# Substitutions in a minibinder against ribosomal silencing factor RsfS

The target was ribosomal silencing factor RsfS from Coriobacteriales.

Target sequence: MPATPLELARIAATAADERKASDIVLLDLSSVSDVCDYFLVCSASSKPQVDAVVDHIEEKLQANCHAKPLSVEGKAAGSWVLLDFGPLVVHVFKPETRDFYRLERLWGDAPRLTLGLEGEAAGGDSAGLGATGE

Starting binder sequence: RSRWEEIREYIIRELVASGIAKDEDEAEELYEEYNGAGLVTMVLYYEENGEDFTVEELFYEHMEIEEELQQ

Predicted structure:
Amino acid sequence: MPATPLELARIAATAADERKASDIVLLDLSSVSDVCDYFLVCSASSKPQVDAVVDHIEEKLQANCHAKPLSVEGKAAGSWVLLDFGPLVVHVFKPETRDFYRLERLWGDAPRLTLGLEGEAAGGDSAGLGATGE
Amino acid sequence: RSRWEEIREYIIRELVASGIAKDEDEAEELYEEYNGAGLVTMVLYYEENGEDFTVEELFYEHMEIEEELQQ
Repeated sequence: MPATPLELARIAATAADERKASDIVLLDLSSVSDVCDYFLVCSASSKPQVDAVVDHIEEKLQANCHAKPLSVEGKAAGSWVLLDFGPLVVHVFKPETRDFYRLERLWGDAPRLTLGLEGEAAGGDSAGLGATGE
Repeated sequence: RSRWEEIREYIIRELVASGIAKDEDEAEELYEEYNGAGLVTMVLYYEENGEDFTVEELFYEHMEIEEELQQ
């Protein structure tokens, strides 16, 4: 059964949470951009954790949806990794990089979806805060 | 195919055209080493908002940011 964009996004977000990504945000871009339906944005504290989050997301989407990324950007540096799955684009940041670029502010008009995950952002617009244990 | 791949190819060509890279092989190395995710994402943002930019300016801005964030 083909996965919907929302199913891809939910599975990717759960995979990120399983690897303890923090400040997980899902943005609905379908009303503000023609590029994709969703941005998934999250943080990981170190390059090894960024790699672990990225690898786990790819693994779960392959296993559950037979979905492979069309492209992967930024993996070598590991401060901002982009996974393009087509209707879903995943952004995994080290926190310092995320605080500087403030990606969700750039797309501030995109609605945020609530996922119910432990690592999900608290729904605040506090750029620059490293929420621990959320 | 994907918009992101189109933007990546555009960035590679512009790195060569601007002289930052001597050829596409070097441009791909620089792109991979210096915040490629940021470059494609910011190009998309500026294009959607009709903002003027050059890849050269974005590349140097991202290089400075990455160096500052590394310590």

All structures and outcomes were computed by a structure prediction model, not measured.

## Glu48→Val

The Glu48→Val mutant was predicted to bind worse than the starting design. Glu48, in the binder's third helix, had rested against target Ser33 and hydrogen-bonded to it. A valine side chain cannot make that bond, which may have been the cost, but the mutant could not be placed reliably enough to read its contacts. Glutamate was kept.

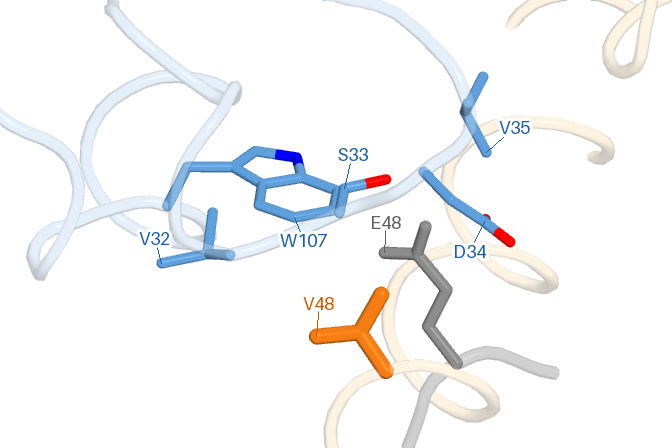
Glu48→Val near target Val32, Ser33, Asp34, Val35 and Trp107, with the old side chain in gray, the new one in orange and target residues in blue. Each close-up shows one of several predicted models, with close polar atoms joined by dashes; the text follows the consensus of the predictions, so the two can differ.

## Leu69→Tyr

With Leu69→Tyr in its fourth helix, the binder scored about level with the starting design. Leucine had touched target Glu96 and Thr97, whereas tyrosine touched only Glu96. The ring seemed to be tolerated without finding anything new to hold, and the substitution was not carried forward.

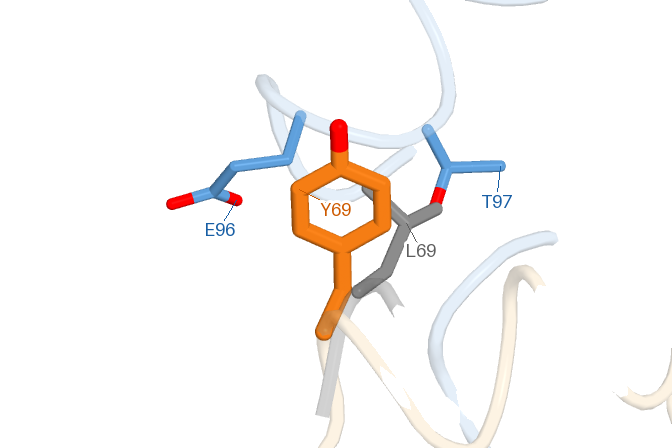
Leu69→Tyr beside target Glu96 and Thr97.

## Met42→Tyr

Met42→Tyr, in the third helix, was predicted to strengthen binding greatly. Methionine had offered only a nonpolar contact with target Leu106. Tyrosine preserved it and added a hydrogen bond to the backbone of target Tyr101, so it probably suited the site by pairing a hydrophobic ring with a polar tip.

Elsewhere, binder Asn35 came against target Trp80 and Tyr101, and binder Glu48 gained a hydrogen bond to the backbone of target Asp34, suggesting a better fit overall. This mutant became the best design so far.

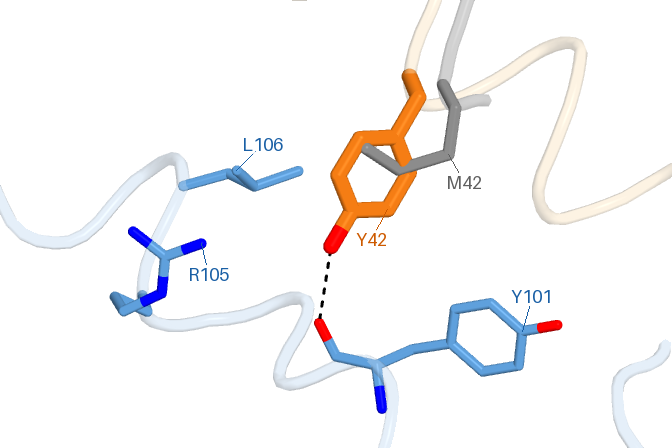
Met42→Tyr with target Tyr101, Arg105 and Leu106.

## Leu69→Arg

Made on the Tyr42 design, Leu69→Arg scored far below it. Binder Leu69 had by then been lying against target Glu96, Thr97 and Phe100. Arginine still touched Thr97 and Phe100, and formed a salt bridge with Glu96 and a hydrogen bond to Thr97. These apparently favorable contacts did not explain the result, though stripping water from a charged group can cost more than its new bonds return. Leucine stayed.

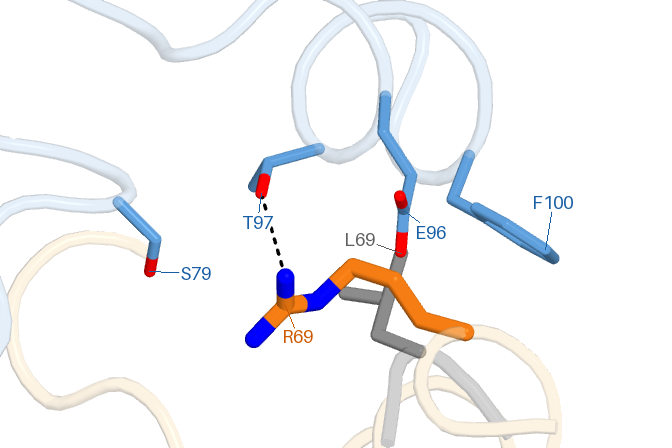
Leu69→Arg among target Ser79, Glu96, Thr97 and Phe100.

## Ala37→Leu

Ala37→Leu, in the third helix, was predicted to impair binding relative to the best design so far. The alanine methyl had sat against Glu73 and Trp80 on the target's strands. Leucine also reached target Leu82, and binder Thr41 picked up target Leu103. However, binder Trp4 lost target Val35, and binder Asn35 lost both its contact with target Trp80 and its hydrogen bond to Tyr101. The larger side chain may have wedged its neighbors out of position, and it was not kept.

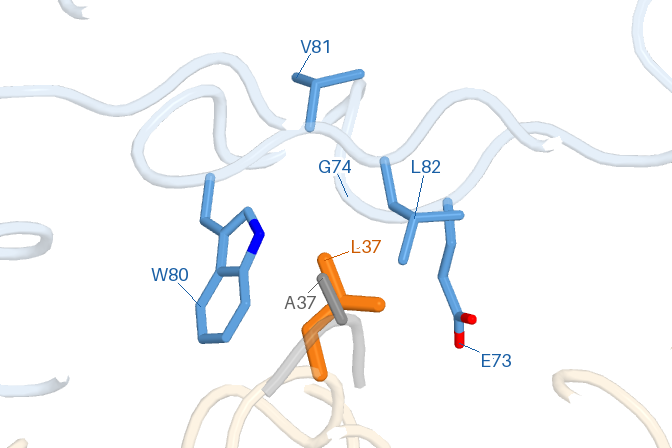
Ala37→Leu facing target Glu73, Gly74, Trp80, Val81 and Leu82.

## Ala37→Ile

The Ala37→Ile mutant was predicted to bind much worse than the best design so far. Isoleucine added target Val81 and Leu82 to alanine's contacts. As with leucine, binder Thr41 gained target Leu103 while binder Trp4 lost target Val35. Both larger residues thus touched more of the target yet fared worse, which pointed to limited room. Branching close to the backbone, also less favorable in a helix, may have made isoleucine the harder fit. Alanine remained.

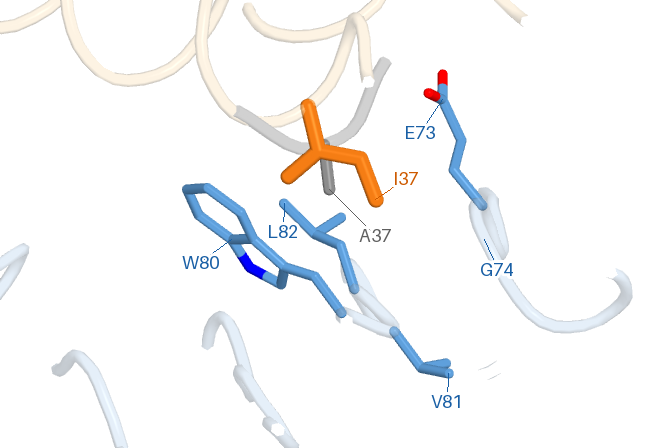
Ala37→Ile with target Glu73, Gly74, Trp80, Val81 and Leu82.

## Tyr45→Ser

Tyr45→Ser, also in the third helix, was predicted to weaken binding sharply. The tyrosine had lain against target Leu106 and Trp107. Serine still touched both and hydrogen-bonded to Trp107, but presumably covered much less of their hydrophobic surface.

Although binder Thr41 gained target Leu103 and binder Tyr42 gained target Trp80, binder Arg3, Thr41 and Glu48 lost their packing with target Val35, Trp107 and Ser33, respectively. Glu48 also came near the like charge of target Asp34. Tyrosine was retained.

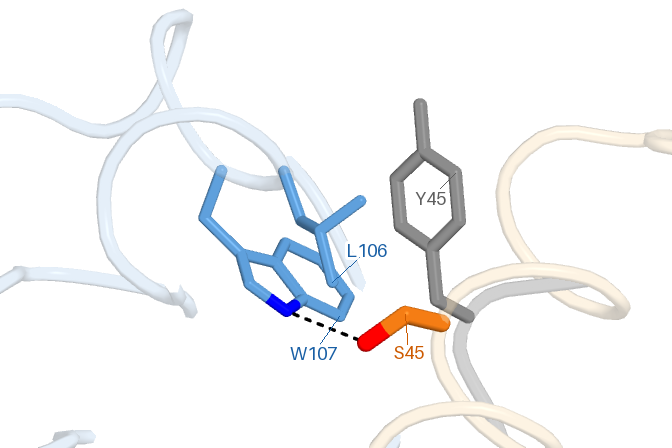
Tyr45→Ser next to target Leu106 and Trp107.

## Tyr31→Trp

Tyr31→Trp, in the second helix, scored below the best design so far. Either ring leaned on target Glu73 and hydrogen-bonded to it, so the local contacts did not account for the difference. Binder Asn35 did lose its packing against target Tyr101, perhaps because the bulkier indole disturbed the nearby binder loop. The substitution was dropped.

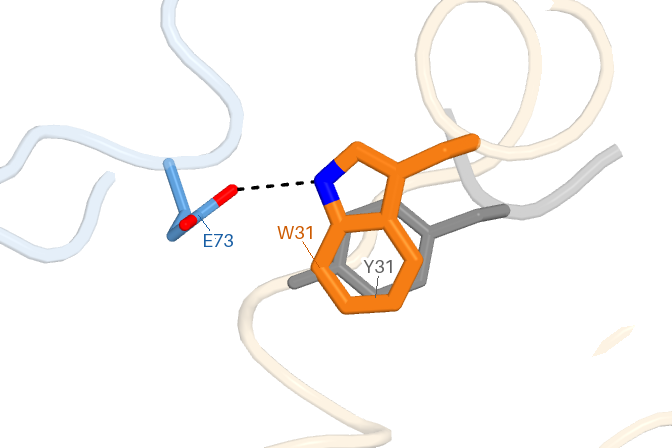
Tyr31→Trp alongside target Glu73.

## Asn35→Phe

A binder carrying Asn35→Phe, in the loop before the third helix, was predicted to bind far worse than the best design so far. Asparagine had nestled against target Trp80 and Tyr101, with a hydrogen bond to the latter. Phenylalanine made no consistent contact with the target. Binder Tyr42 gained packing with target Tyr101, but binder Glu48 lost its bond to the backbone of target Asp34. Despite its aromatic neighbors, the position appeared to need a compact polar group, and asparagine stayed.

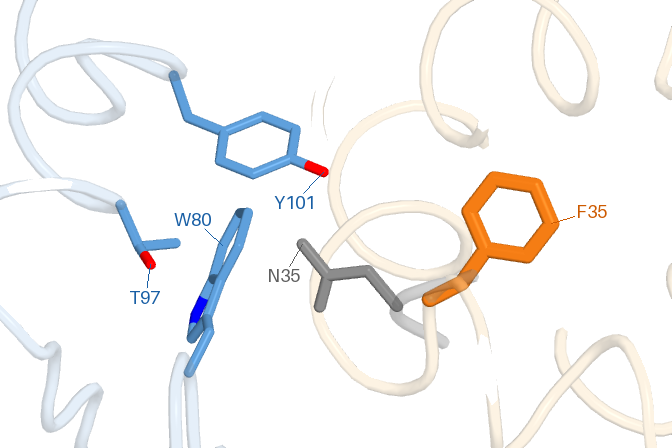
Asn35→Phe near target Trp80, Thr97 and Tyr101.

## Glu48→Ala

Glu48→Ala was predicted to impair binding severely. In the best design so far, the glutamate had held a target loop by touching Ser33 and hydrogen-bonding to both Ser33 and the backbone of Asp34. Alanine maintained no contact with the target. Together with the earlier valine mutant, this suggested that the position needed glutamate's reach and its hydrogen-bond acceptors. Glu48 was again kept.

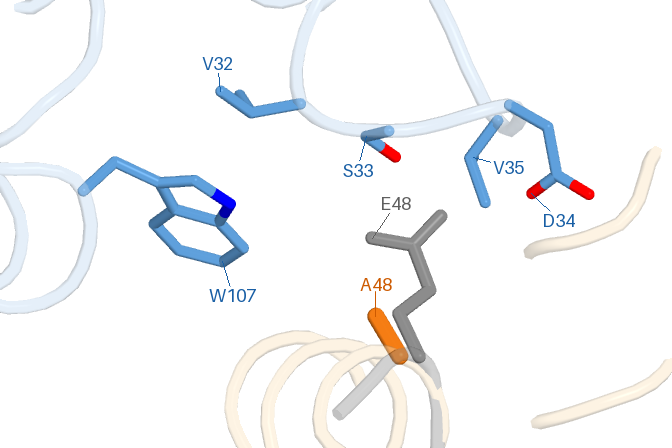
Glu48→Ala with target Val32, Ser33, Asp34, Val35 and Trp107.

## Glu5→Asp

Glu5→Asp, in the first helix, was predicted to improve binding. Glutamate had simply rested against target Ser71, while aspartate, shorter by one methylene, hydrogen-bonded to it. The new carboxylate also lay near the like charge of target Glu73, but the bond apparently outweighed any repulsion. Asp5 joined Tyr42 in the best design so far.

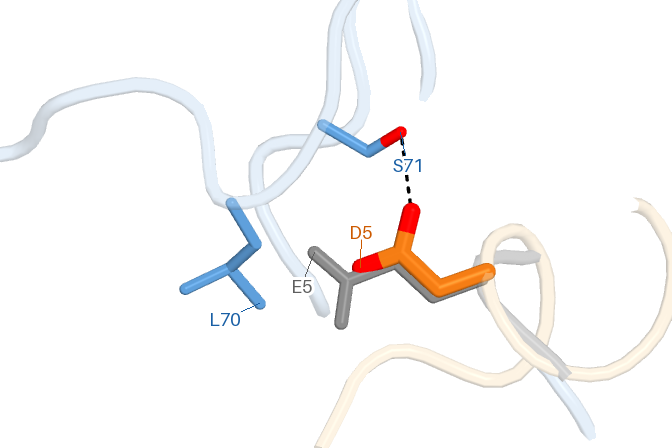
Glu5→Asp beside target Leu70 and Ser71.

## Ile65→Met

The Ile65→Met mutant scored far below the design with Asp5 and Tyr42. From the binder's fourth helix, both side chains met target Phe100 and Tyr101, leaving no obvious local explanation. Farther away, binder Asn35 lost target Trp80, and binder Glu48 lost its bond to the backbone of target Asp34. The stiffer isoleucine may have seated the binder more firmly than flexible methionine could, and it was retained.

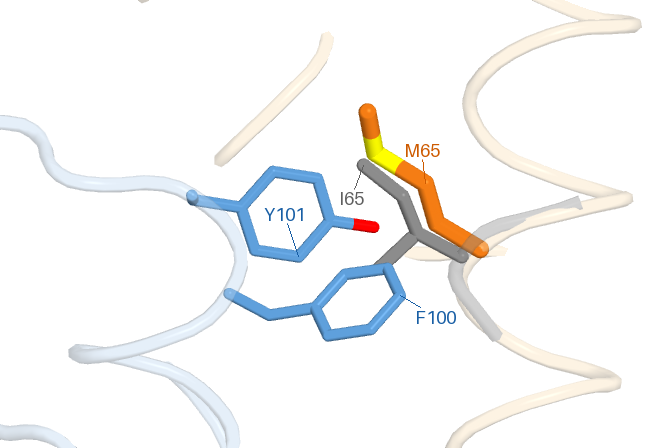
Ile65→Met against target Phe100 and Tyr101.

## Trp4→Phe

With Trp4→Phe in the first helix, the binder was predicted to bind better than the best design so far. Tryptophan had spanned target Val35, Phe39, Leu82, Asp84 and Val89. Phenylalanine kept only Leu82, Asp84 and Val89, while binder Ser2 gained a contact with target Leu70. The smaller ring may have fitted this largely hydrophobic patch more comfortably and let the binder's N-terminus settle against the strands. Phe4 was carried forward with Asp5 and Tyr42.

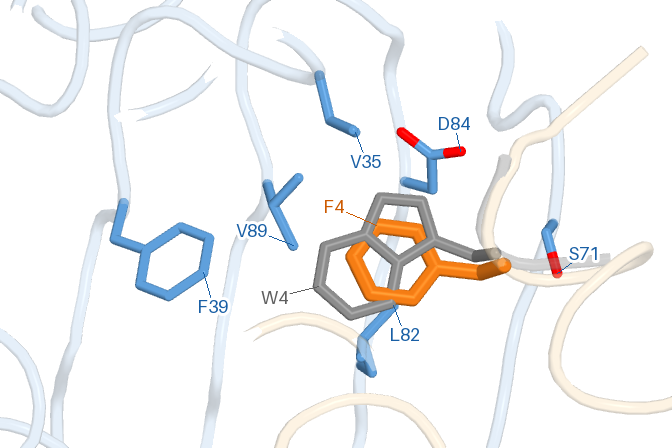
Trp4→Phe among target Val35, Phe39, Ser71, Leu82, Asp84 and Val89.

## His62→Phe

His62→Phe, in the fourth helix, was predicted to strengthen binding further. Histidine had both touched target Tyr101 and hydrogen-bonded to it, and phenylalanine kept the contact without the bond. In the binder's third helix, Thr41 gained target His91 and Tyr42 gained target Trp80. A nonpolar ring is cheaper to bury than an imidazole, which may have mattered more than the lost bond. This mutant became the best design so far.

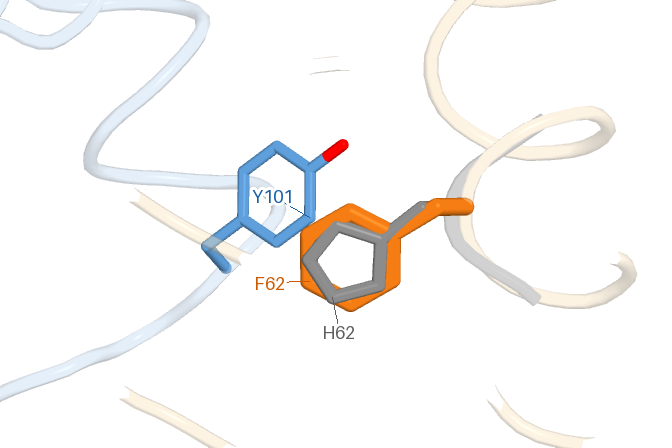
His62→Phe next to target Tyr101.

## Phe4→Arg

Phe4→Arg scored far below the best design so far. Arginine stayed against target Leu82 and Asp84 and formed a salt bridge with Asp84, but gave up Val89. Nearby, binder Ser2 lost target Leu70 and its hydrogen bond to Asp84, and binder Asp5 lost its bond to target Ser71.

New contacts from binder Ala37, Thr41 and Tyr45 did not compensate. A charge probably suited this mostly nonpolar patch poorly, and it may have competed with Ser2 for target Asp84. Phenylalanine stayed.

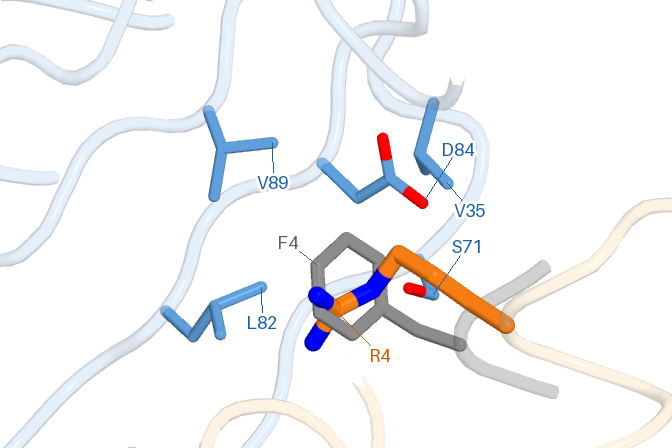
Phe4→Arg with target Val35, Ser71, Leu82, Asp84 and Val89.

## Phe4→Val

Phe4→Val was predicted to weaken binding relative to the best design so far. Valine touched target Ser71, Leu82 and Asp84 but no longer reached Val89. Binder Tyr42 lost target Trp80, although binder Glu48 gained a hydrogen bond to the backbone of target Val35. Valine seemed suitably nonpolar but too short, where tryptophan had perhaps been too large, and phenylalanine was kept.

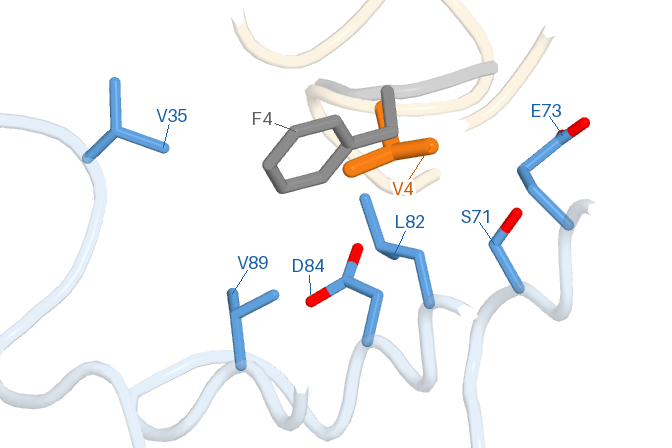
Phe4→Val near target Val35, Ser71, Glu73, Leu82, Asp84 and Val89.

## Trp4→Phe/Glu5→Asp/Met42→Tyr/His62→Phe

The best design overall carried Trp4→Phe/Glu5→Asp/Met42→Tyr/His62→Phe. It was predicted to bind far better than the starting design, and its interface was modelled with confidence.

Final binder sequence: RSRFDEIREYIIRELVASGIAKDEDEAEELYEEYNGAGLVTYVLYYEENGEDFTVEELFYEFMEIEEELQQ

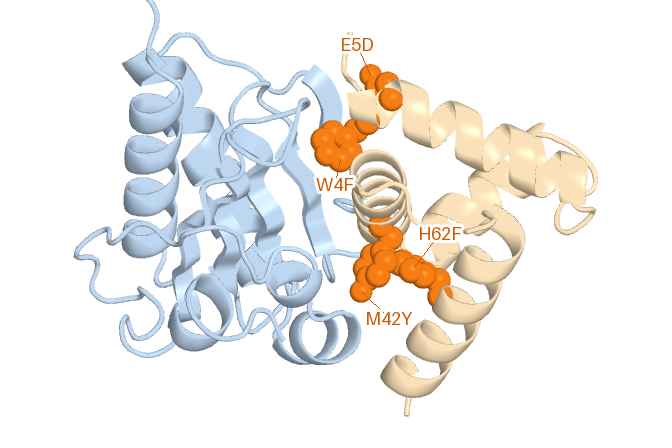
The final complex, with the target in pale blue, the binder in pale orange and the side chains of Trp4→Phe/Glu5→Asp/Met42→Tyr/His62→Phe as orange spheres.

## What the predictions favored against RsfS

The binder's third helix carried much of the interface. There the predictions favored Tyr42, whose ring met target Trp80 and Leu106 and which bonded to the Tyr101 backbone, and Tyr45 over target Leu106 and Trp107. They also favored a small Ala37 against the target's strands and a long, polar Glu48 reaching the target loop at Ser33 and Asp34. Just before that helix, binder Tyr31 and Asn35 supplied hydrogen bonds to target Glu73 and Tyr101, respectively.

In the first helix, the preference was for a medium-sized nonpolar ring, Phe4, against target Leu82 and Val89, and a short acceptor, Asp5, for target Ser71. In the fourth, hydrophobic Phe62, Ile65 and Leu69 suited the target helix around Phe100 and Tyr101, with tyrosine tolerated at binder position 69.

The predictions argued against arginine at binder positions 4 and 69, extra bulk at 31, 35 and 37, shortened side chains at 45 and 48, and methionine at 65. An added contact or salt bridge was not enough by itself: the favored substitutions all suited their own site while leaving the other binder residues' contacts intact.